This case study follows a 69-residue minibinder designed against a 5' nucleotidase of the NT5C type from Actinomyces, an enzyme family that removes phosphate from nucleotides. Every structure and every verdict below is a computed prediction; nothing here was measured at the bench.

Target sequence: MNPTILTTTFPQSLITPRGSGHAIIDIDLDGVCADYITAMRAICAKKFNIPEDSIPEPDTYNLADAKGWPIRDSKTFLQIHTKAVADHLYRKIPIFPGTKEAFNYLSDGGFHIRIATHRLISSGLHQIVVSDTAAWLEEHHLPYMSLCFVGPKDTLDANLHIEDSPSVASDLVRAHQQTVLMDRTYNRSITGVPRVHSWDELTRAIELHLNEARTASLT

Starting design: MEEITKEEFEELFNTSDVGMVIILPPSPGDDLSEYLGVDYPVPGASVMKVESPDYDLFKISDGRYLIKR

Computed backbone of the complex, before any changes:
Amino acid sequence: MNPTILTTTFPQSLITPRGSGHAIIDIDLDGVCADYITAMRAICAKKFNIPEDSIPEPDTYNLADAKGWPIRDSKTFLQIHTKAVADHLYRKIPIFPGTKEAFNYLSDGGFHIRIATHRLISSGLHQIVVSDTAAWLEEHHLPYMSLCFVGPKDTLDANLHIEDSPSVASDLVRAHQQTVLMDRTYNRSITGVPRVHSWDELTRAIELHLNEARTASLT
Amino acid sequence: MEEITKEEFEELFNTSDVGMVIILPPSPGDDLSEYLGVDYPVPGASVMKVESPDYDLFKISDGRYLIKR
């Protein structure tokens, strides 16, 4: 665990013990809550008739550029992705361990969980994407105050963003918005952004900050 | 604010240049009348708002569909 990340990952408003839950935490879905890579590995293994374990963890965010992945260009990626979405990919994606416990911890602590996702990228599939995403959240019992399908995430002024995407994290940092990266194989070259390796690490860091804030206010 | 059919909502949502979709799940004790800009109570409902350049669309869990032009 990185102690520097623990001390710098949270905006000042998350430290203030208001009791009202007004701090807004924007949480990404794919790569943070929903294991898109595992789902796409299985789809690619079936499509290209190769063993699933022959497809490595991706070294880049764009799977068309990822070493050892069978996707050769962006056109092929979009065809595979669009077909998968039409076949209810977003209803079926595995959840990352610790997600439900983290959401319950944050919700019980009075934080406003706002889910912010780029999932609306294919014209003609809007209803499937929105419906499957909402059903997935309900099936996994994830509490949230709002679900936002949005392009630029810096237009959502949050107290903290939890992300996996290198480009989105860079955009948020340039917009001076507090951001934490969930560690993934495709974002390990990113520096200058606080990083956590699990939901347990994130929620422990939040709890430590809240305890420090309570102790300081008592003095 | 104008009520529209489910079919009208679906056609407009699927063909619009969507800027943002916001879904508010049901919250017991909440009344969405102010959020929706209507003069009647909307208690305990979830709402889906679709923002586009030309209008906003709303789907309410009580079965109503609305448009704000």

The starting binder meets the target with two elements. On its first helix, E10 and F13 lie against the target helix around H126, Q127 and V130, and F13 also makes a backbone hydrogen bond to H126. Its first strand then runs alongside a target strand: binder V21 and I23 pair backbone to backbone with target F149 and L147, while M20, I22 and L24 touch V150, C148 and S146. At the edges, V18 reaches H126, P25 rests on Y144 and M145, and M48 from the second strand touches V130.

Round 1: F13→V + I23→L + L24→F

This round makes three hydrophobic-for-hydrophobic swaps. F13 on helix 1 covers H126, Q127 and V130; I23 on strand 1 sits against L147 and pairs with its backbone; L24, next along, touches S146. The trio underperforms the starting design in silico, so the start remains the current lead. The model does not place the new side chains reliably, so their contacts cannot be read. One possible reason is that valine is smaller than phenylalanine and covers less of the target helix, but the three swaps are not separated.

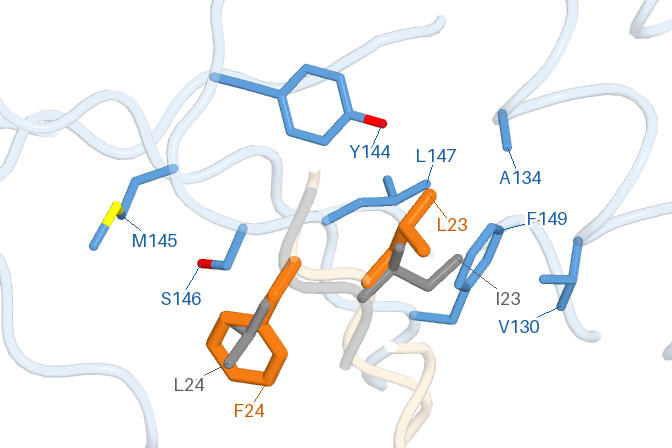
Binder swaps I23→L and L24→F near target residues Y144, M145, S146 and L147, with old side chains gray, new ones orange and the target blue. Here and below, any dashes link polar atoms that lie close in one sampled model; only those that persist from model to model count as bonds in the text.

Round 2: N14→E + P25→K + Y35→L

N14, on helix 1, only grazes G124, H126 and Q127. P25, in the loop after strand 1, leans on Y144 and M145. Y35, in a more distant loop, has no steady contact with the target. Together the swaps outperform the lead by a wide margin in silico, and all three are carried forward. E14 now hydrogen-bonds to the backbone of H126 and Q127, and K25 forms a salt bridge with target E138 while keeping contact with Y144; L35 still touches nothing steadily. The likely reason is that new polar and charged partners are met at the rim, though the round cannot say which swap matters most.

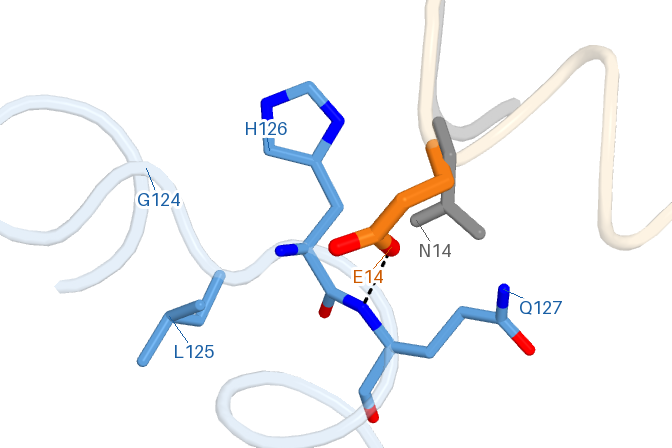
Binder swap N14→E beside target residues G124, L125, H126 and Q127.

Round 3: E14→D

This swap shortens the new acid on helix 1 while keeping its negative charge. E14 hydrogen-bonds to the backbone of H126 and Q127 and lies against H126. Aspartate brings a predicted loss, and E14 stays. D14 still reaches the backbone of H126 and Q127, and even adds contacts with G124 and the Q127 side chain, but it no longer rests against H126. The contact list does not really explain the result; a less comfortable fit for the shorter side chain is only a guess.

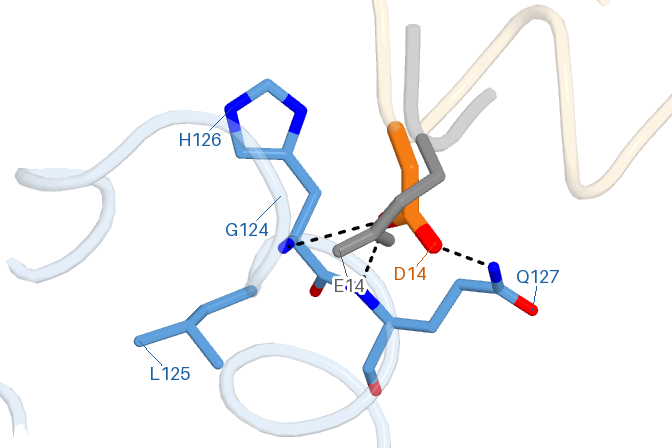
Binder swap E14→D beside target residues G124, L125, H126 and Q127.

Round 4: E14→L

The same position now trades its charge for a greasy side chain of similar size. At stake are E14's hydrogen bonds to the backbone of H126 and Q127. The swap is predicted to be strongly deleterious, and the lead is unchanged. L14 touches only G124, and M48 elsewhere on the binder lets go of V130, although V21 picks that residue up. Leucine's side chain cannot hydrogen-bond, which probably leaves the polar backbone here without its partner.

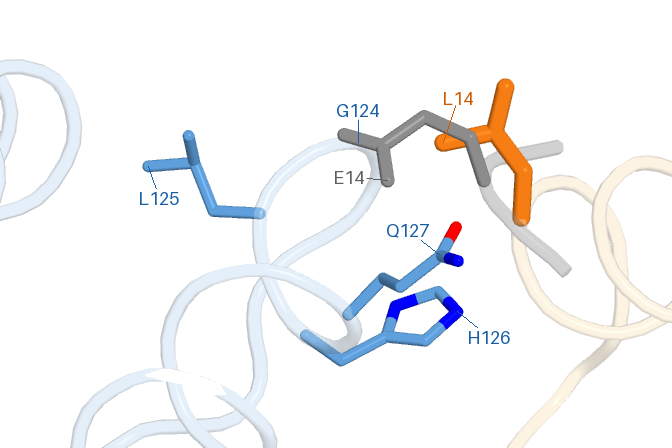
Binder swap E14→L beside target residues G124, L125, H126 and Q127.

Round 5: L24→E

L24 sits on strand 1, where it now only brushes M145 and S146. The swap replaces this hydrophobic side chain with an acidic one. It is predicted to be beneficial, and E24 joins the current lead. The new side chain hydrogen-bonds to target S13 and to the backbone of L14, and touches I15. Nearby, binder I22 gains L14 and V47 gains I15. A polar side chain probably suits this spot because it can hydrogen-bond where leucine could not.

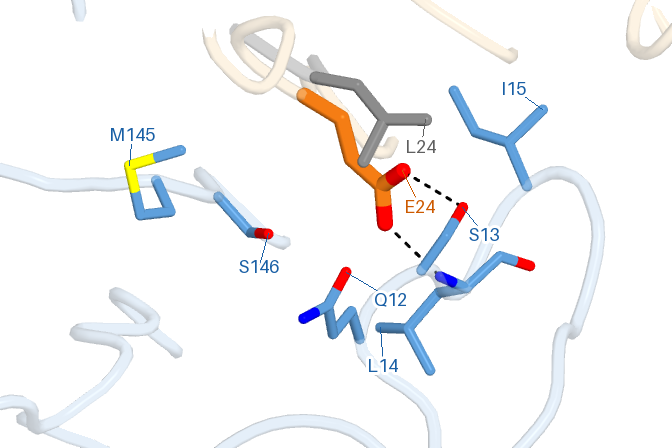
Binder swap L24→E near target residues S13, L14, I15, M145 and S146.

Round 6: G19→T + K25→L + P26→I

G19, at the start of strand 1, lightly touches F149 and G151. K25 holds its salt bridge with E138, contacts Y144 and pairs with the backbone of M145. P26, beside it, grazes M145. The set probably underperforms the lead in silico, with some doubt, and is not kept. L25 keeps Y144, M145 and the backbone pairing but loses the salt bridge; T19 changes little, and I26 has no steady contact. An uncharged leucine cannot answer E138's negative charge, a plausible part of the loss, though the swaps are not isolated.

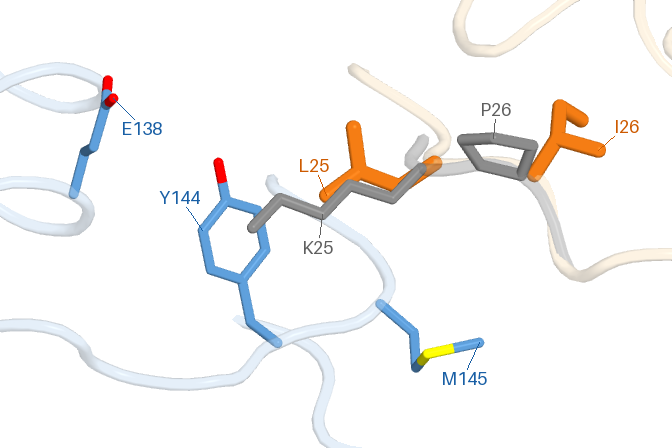
Binder swaps K25→L and P26→I beside target residues E138, Y144 and M145.

Round 7: V47→T

V47, on the binder's second strand, touches target I15. Threonine is close to valine in size but carries a hydroxyl group. The result is a predicted loss, and V47 remains. T47 has no steady contact, the whole pose shifts, and the contacts of I22 and E24 with L14 and I15 thin out as well. Threonine's greater polarity may suit the hydrophobic I15 less well.

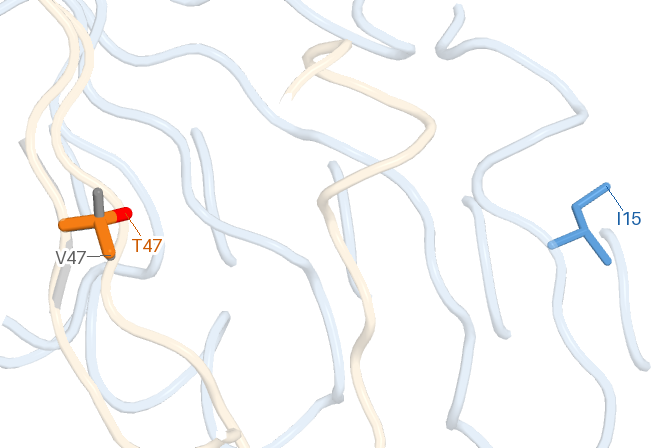
Binder swap V47→T beside target residue I15.

Round 8: V18→A

V18, in the loop before strand 1, fits against L120 and H126. Alanine keeps the hydrophobic character but gives up bulk. The swap is predicted to be deleterious, and the lead stands. A18 reaches neither neighbor steadily, the pose shifts, and contacts with L14 and I15 are again lost elsewhere. The simplest inference is that alanine is too small to fill the space.

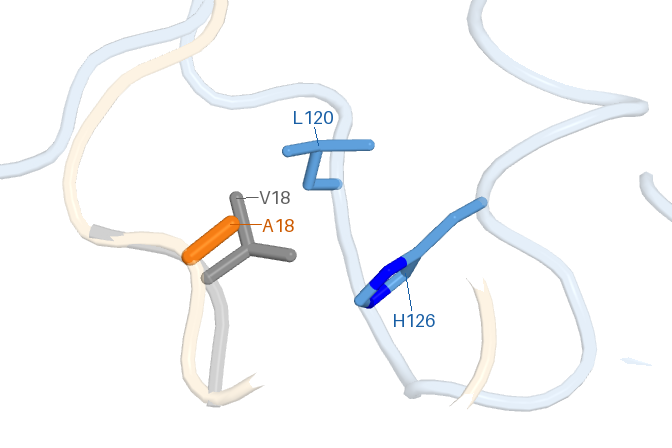
Binder swap V18→A beside target residues L120 and H126.

Round 9: V21→A + E24→L + K25→R

Three neighbors on strand 1 and its following loop change together. V21 touches L120 and F149 and pairs with the F149 backbone; E24 hydrogen-bonds to S13 and the L14 backbone; K25 bridges to E138. The combination underperforms the lead by a wide margin in silico and is dropped. R25 keeps every listed contact of the lysine, as expected from its matching positive charge. A21 loses L120, and L24 falls back to brushing M145 and S146. Lost bulk and lost hydrogen bonding are both candidate causes, and the round cannot divide the blame.

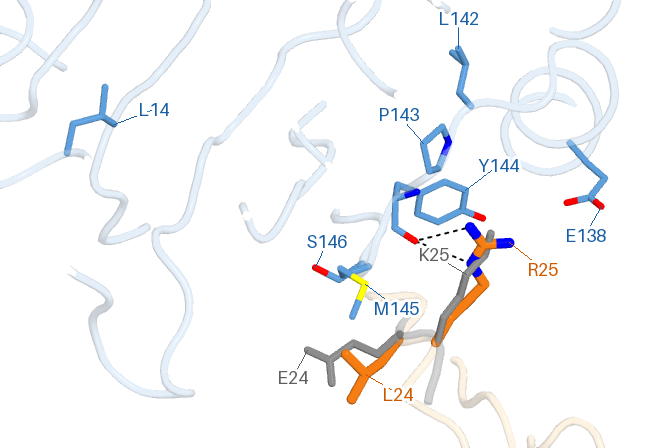
Binder swaps E24→L and K25→R near target residues S146, L14, E138 and Y144.

Round 10: F13→S + E14→I + V21→I

Two helix positions and one strand position change. F13 covers H126, Q127 and V130; E14 hydrogen-bonds to the Q127 side chain and to the backbone of L125, H126 and Q127; V21 sits against L120 and F149. The set is predicted to be strongly deleterious, so the lead is kept. The new contacts cannot be read with confidence. Serine is small and polar where phenylalanine was large and aromatic, and isoleucine cannot replace glutamate's hydrogen bonds; either could contribute.

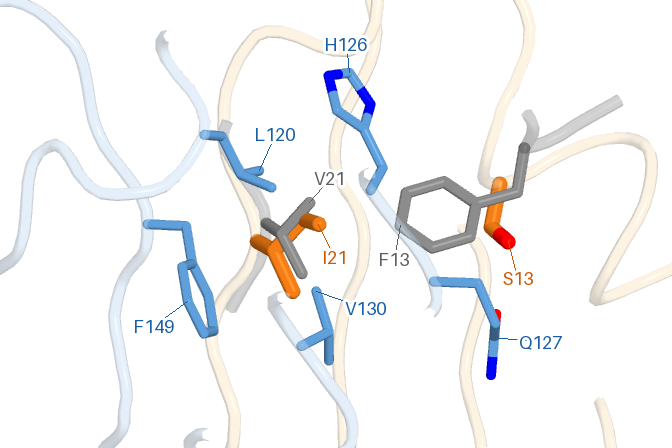
Binder swaps F13→S and V21→I near target residues H126, Q127, V130, L120 and F149.

Round 11: K25→E

Here the charge at position 25 is reversed, with nothing else altered. K25 pairs with E138 and rests on Y144. Glutamate underperforms in silico, and lysine stays. E25 keeps only the backbone pairing with M145; the contacts with E138 and Y144 disappear. Two negative charges repel, which probably explains why E25 and E138 no longer meet.

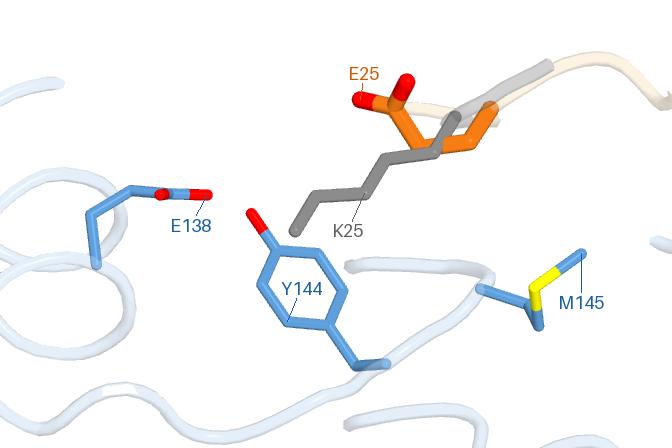
Binder swap K25→E beside target residues E138, Y144 and M145.

Round 12: E24→A

This swap trims E24 to a methyl group, testing its hydrogen bonds to S13 and the L14 backbone. It yields a predicted loss, and E24 is retained. A24 merely skims M145 and S146. Alanine's side chain has no polar group to offer, which fits the result.

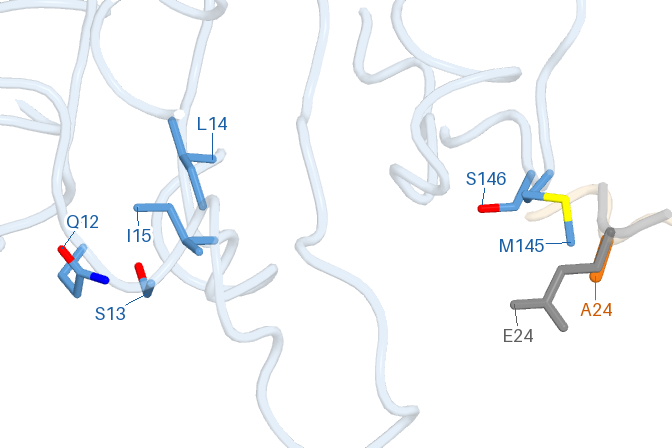
Binder swap E24→A near target residues S13, L14, I15, M145 and S146.

Round 13: E10→N

E10, near the middle of helix 1, lies against Q127 and makes a backbone hydrogen bond to it. Asparagine is shorter and uncharged. The swap is predicted to be deleterious, and E10 stays. N10 keeps both listed contacts with Q127, yet the pose shifts, and E24 and V47 lose contacts with L14 and I15. The local contacts alone do not explain the loss.

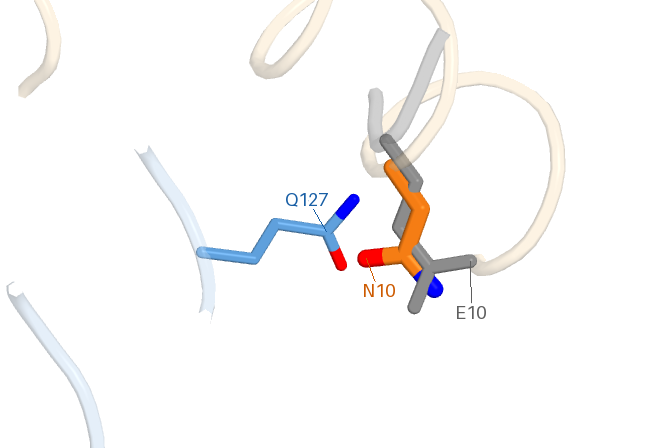
Binder swap E10→N beside target residue Q127.

Round 14: D30→E

D30 sits in the loop after strand 1 and barely reaches target R18. Glutamate keeps the negative charge on a longer side chain. The swap outperforms the lead in silico and is carried forward. Yet E30 has no steady contact, and several contacts of I22 and E24 with L14 and I15 are lost, so the contacts offer no explanation for the gain.

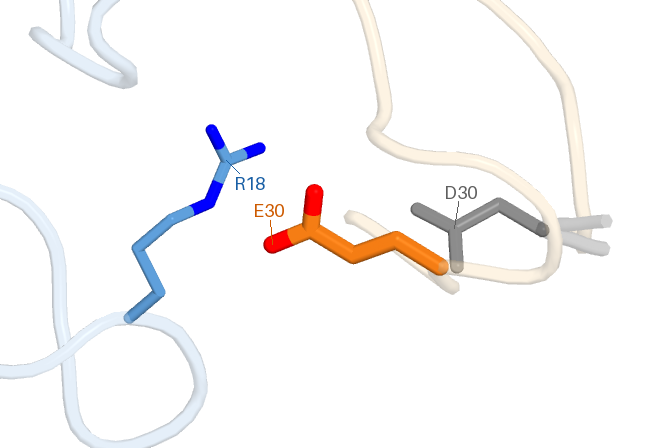
Binder swap D30→E near target residue R18.

Round 15: F13→Y + E14→I + P26→S

F13 covers H126, Q127 and V130; E14 hydrogen-bonds to the backbone from L125 to Q127; P26 grazes M145. The trio brings a large predicted loss, and the lead holds. Y13 keeps H126 and Q127 but not V130, I14 touches only Q127, and S26 grazes M145 as before. E10, V18 and E24 also lose contacts. Isoleucine's inability to hydrogen-bond is a likely contributor, but tyrosine and serine are not cleared.

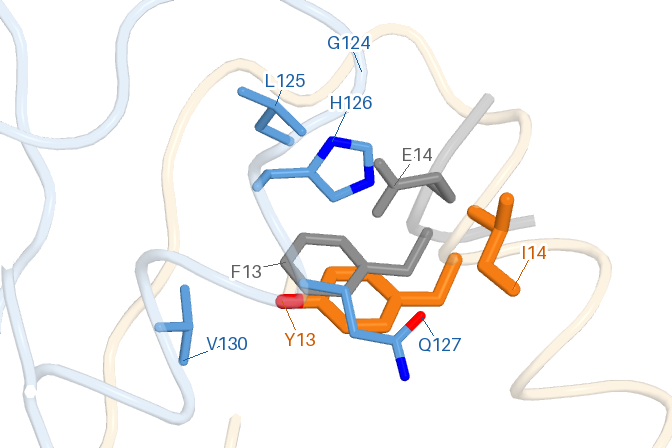
Binder swaps F13→Y and E14→I near target residues L125, H126, Q127 and V130.

Round 16: E24→Q

In the current lead, E24 hydrogen-bonds to S146 rather than to S13. Glutamine keeps the length and polarity but removes the charge. The swap is predicted to be neutral, and E24 is left in place. Q24 still hydrogen-bonds to S146 and adds the backbone of M145. Hydrogen bonding, more than negative charge, seems to be what counts here.

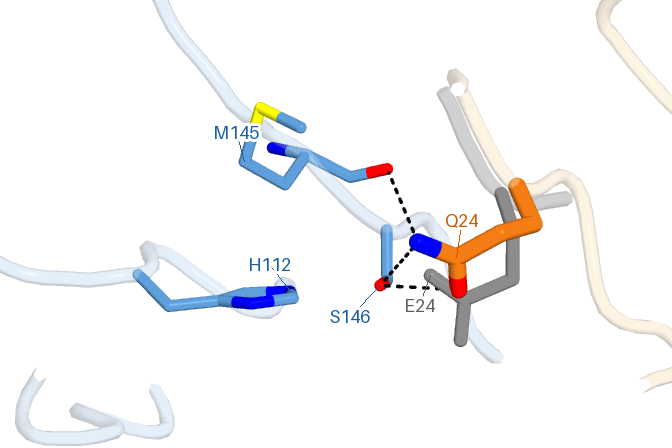
Binder swap E24→Q beside target residues H112, M145 and S146.

The final design

The overall best is the lead set in round 14: the starting design with N14→E, P25→K, Y35→L, L24→E and D30→E. It is predicted to be far better than the start.

Final design: MEEITKEEFEELFETSDVGMVIIEKPSPGEDLSELLGVDYPVPGASVMKVESPDYDLFKISDGRYLIKR

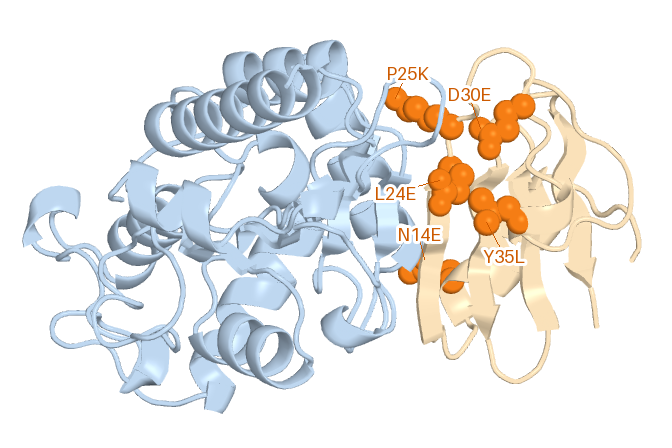
The whole final complex, with the target pale blue, the binder pale orange, and the side chains that differ from the start shown as orange spheres.

What this target wants from a binder

The predictions favor a helix against H126, Q127 and V130, and a strand paired with L147 and F149. On the helix, position 14 wants glutamate: aspartate is predicted to be worse and leucine much worse, while isoleucine appears only in losing combinations. Position 10 favors glutamate over asparagine, for reasons the contacts do not show. At position 13, phenylalanine is the safe choice, since valine, serine and tyrosine all sit in losing sets, though none was tried alone.

Position 18 needs more bulk than alanine provides, and position 47 favors valine over threonine. Valine at 21 is best left alone, with the caution that its replacements were never isolated. Position 24 wants a polar side chain able to hydrogen-bond: glutamate and glutamine are predicted to be equivalent, and alanine worse. Position 25 wants a positive charge facing E138. Glutamate is predicted to be worse there, and leucine probably so within a group; arginine preserves the contacts, but its own effect is unknown.

The things to avoid, then, are greasy side chains at position 14, a negative charge opposite E138, and trimming the hydrophobic contacts near L120 and H126. The gain from D30→E is worth keeping but not worth turning into a rule, because no contact accounts for it.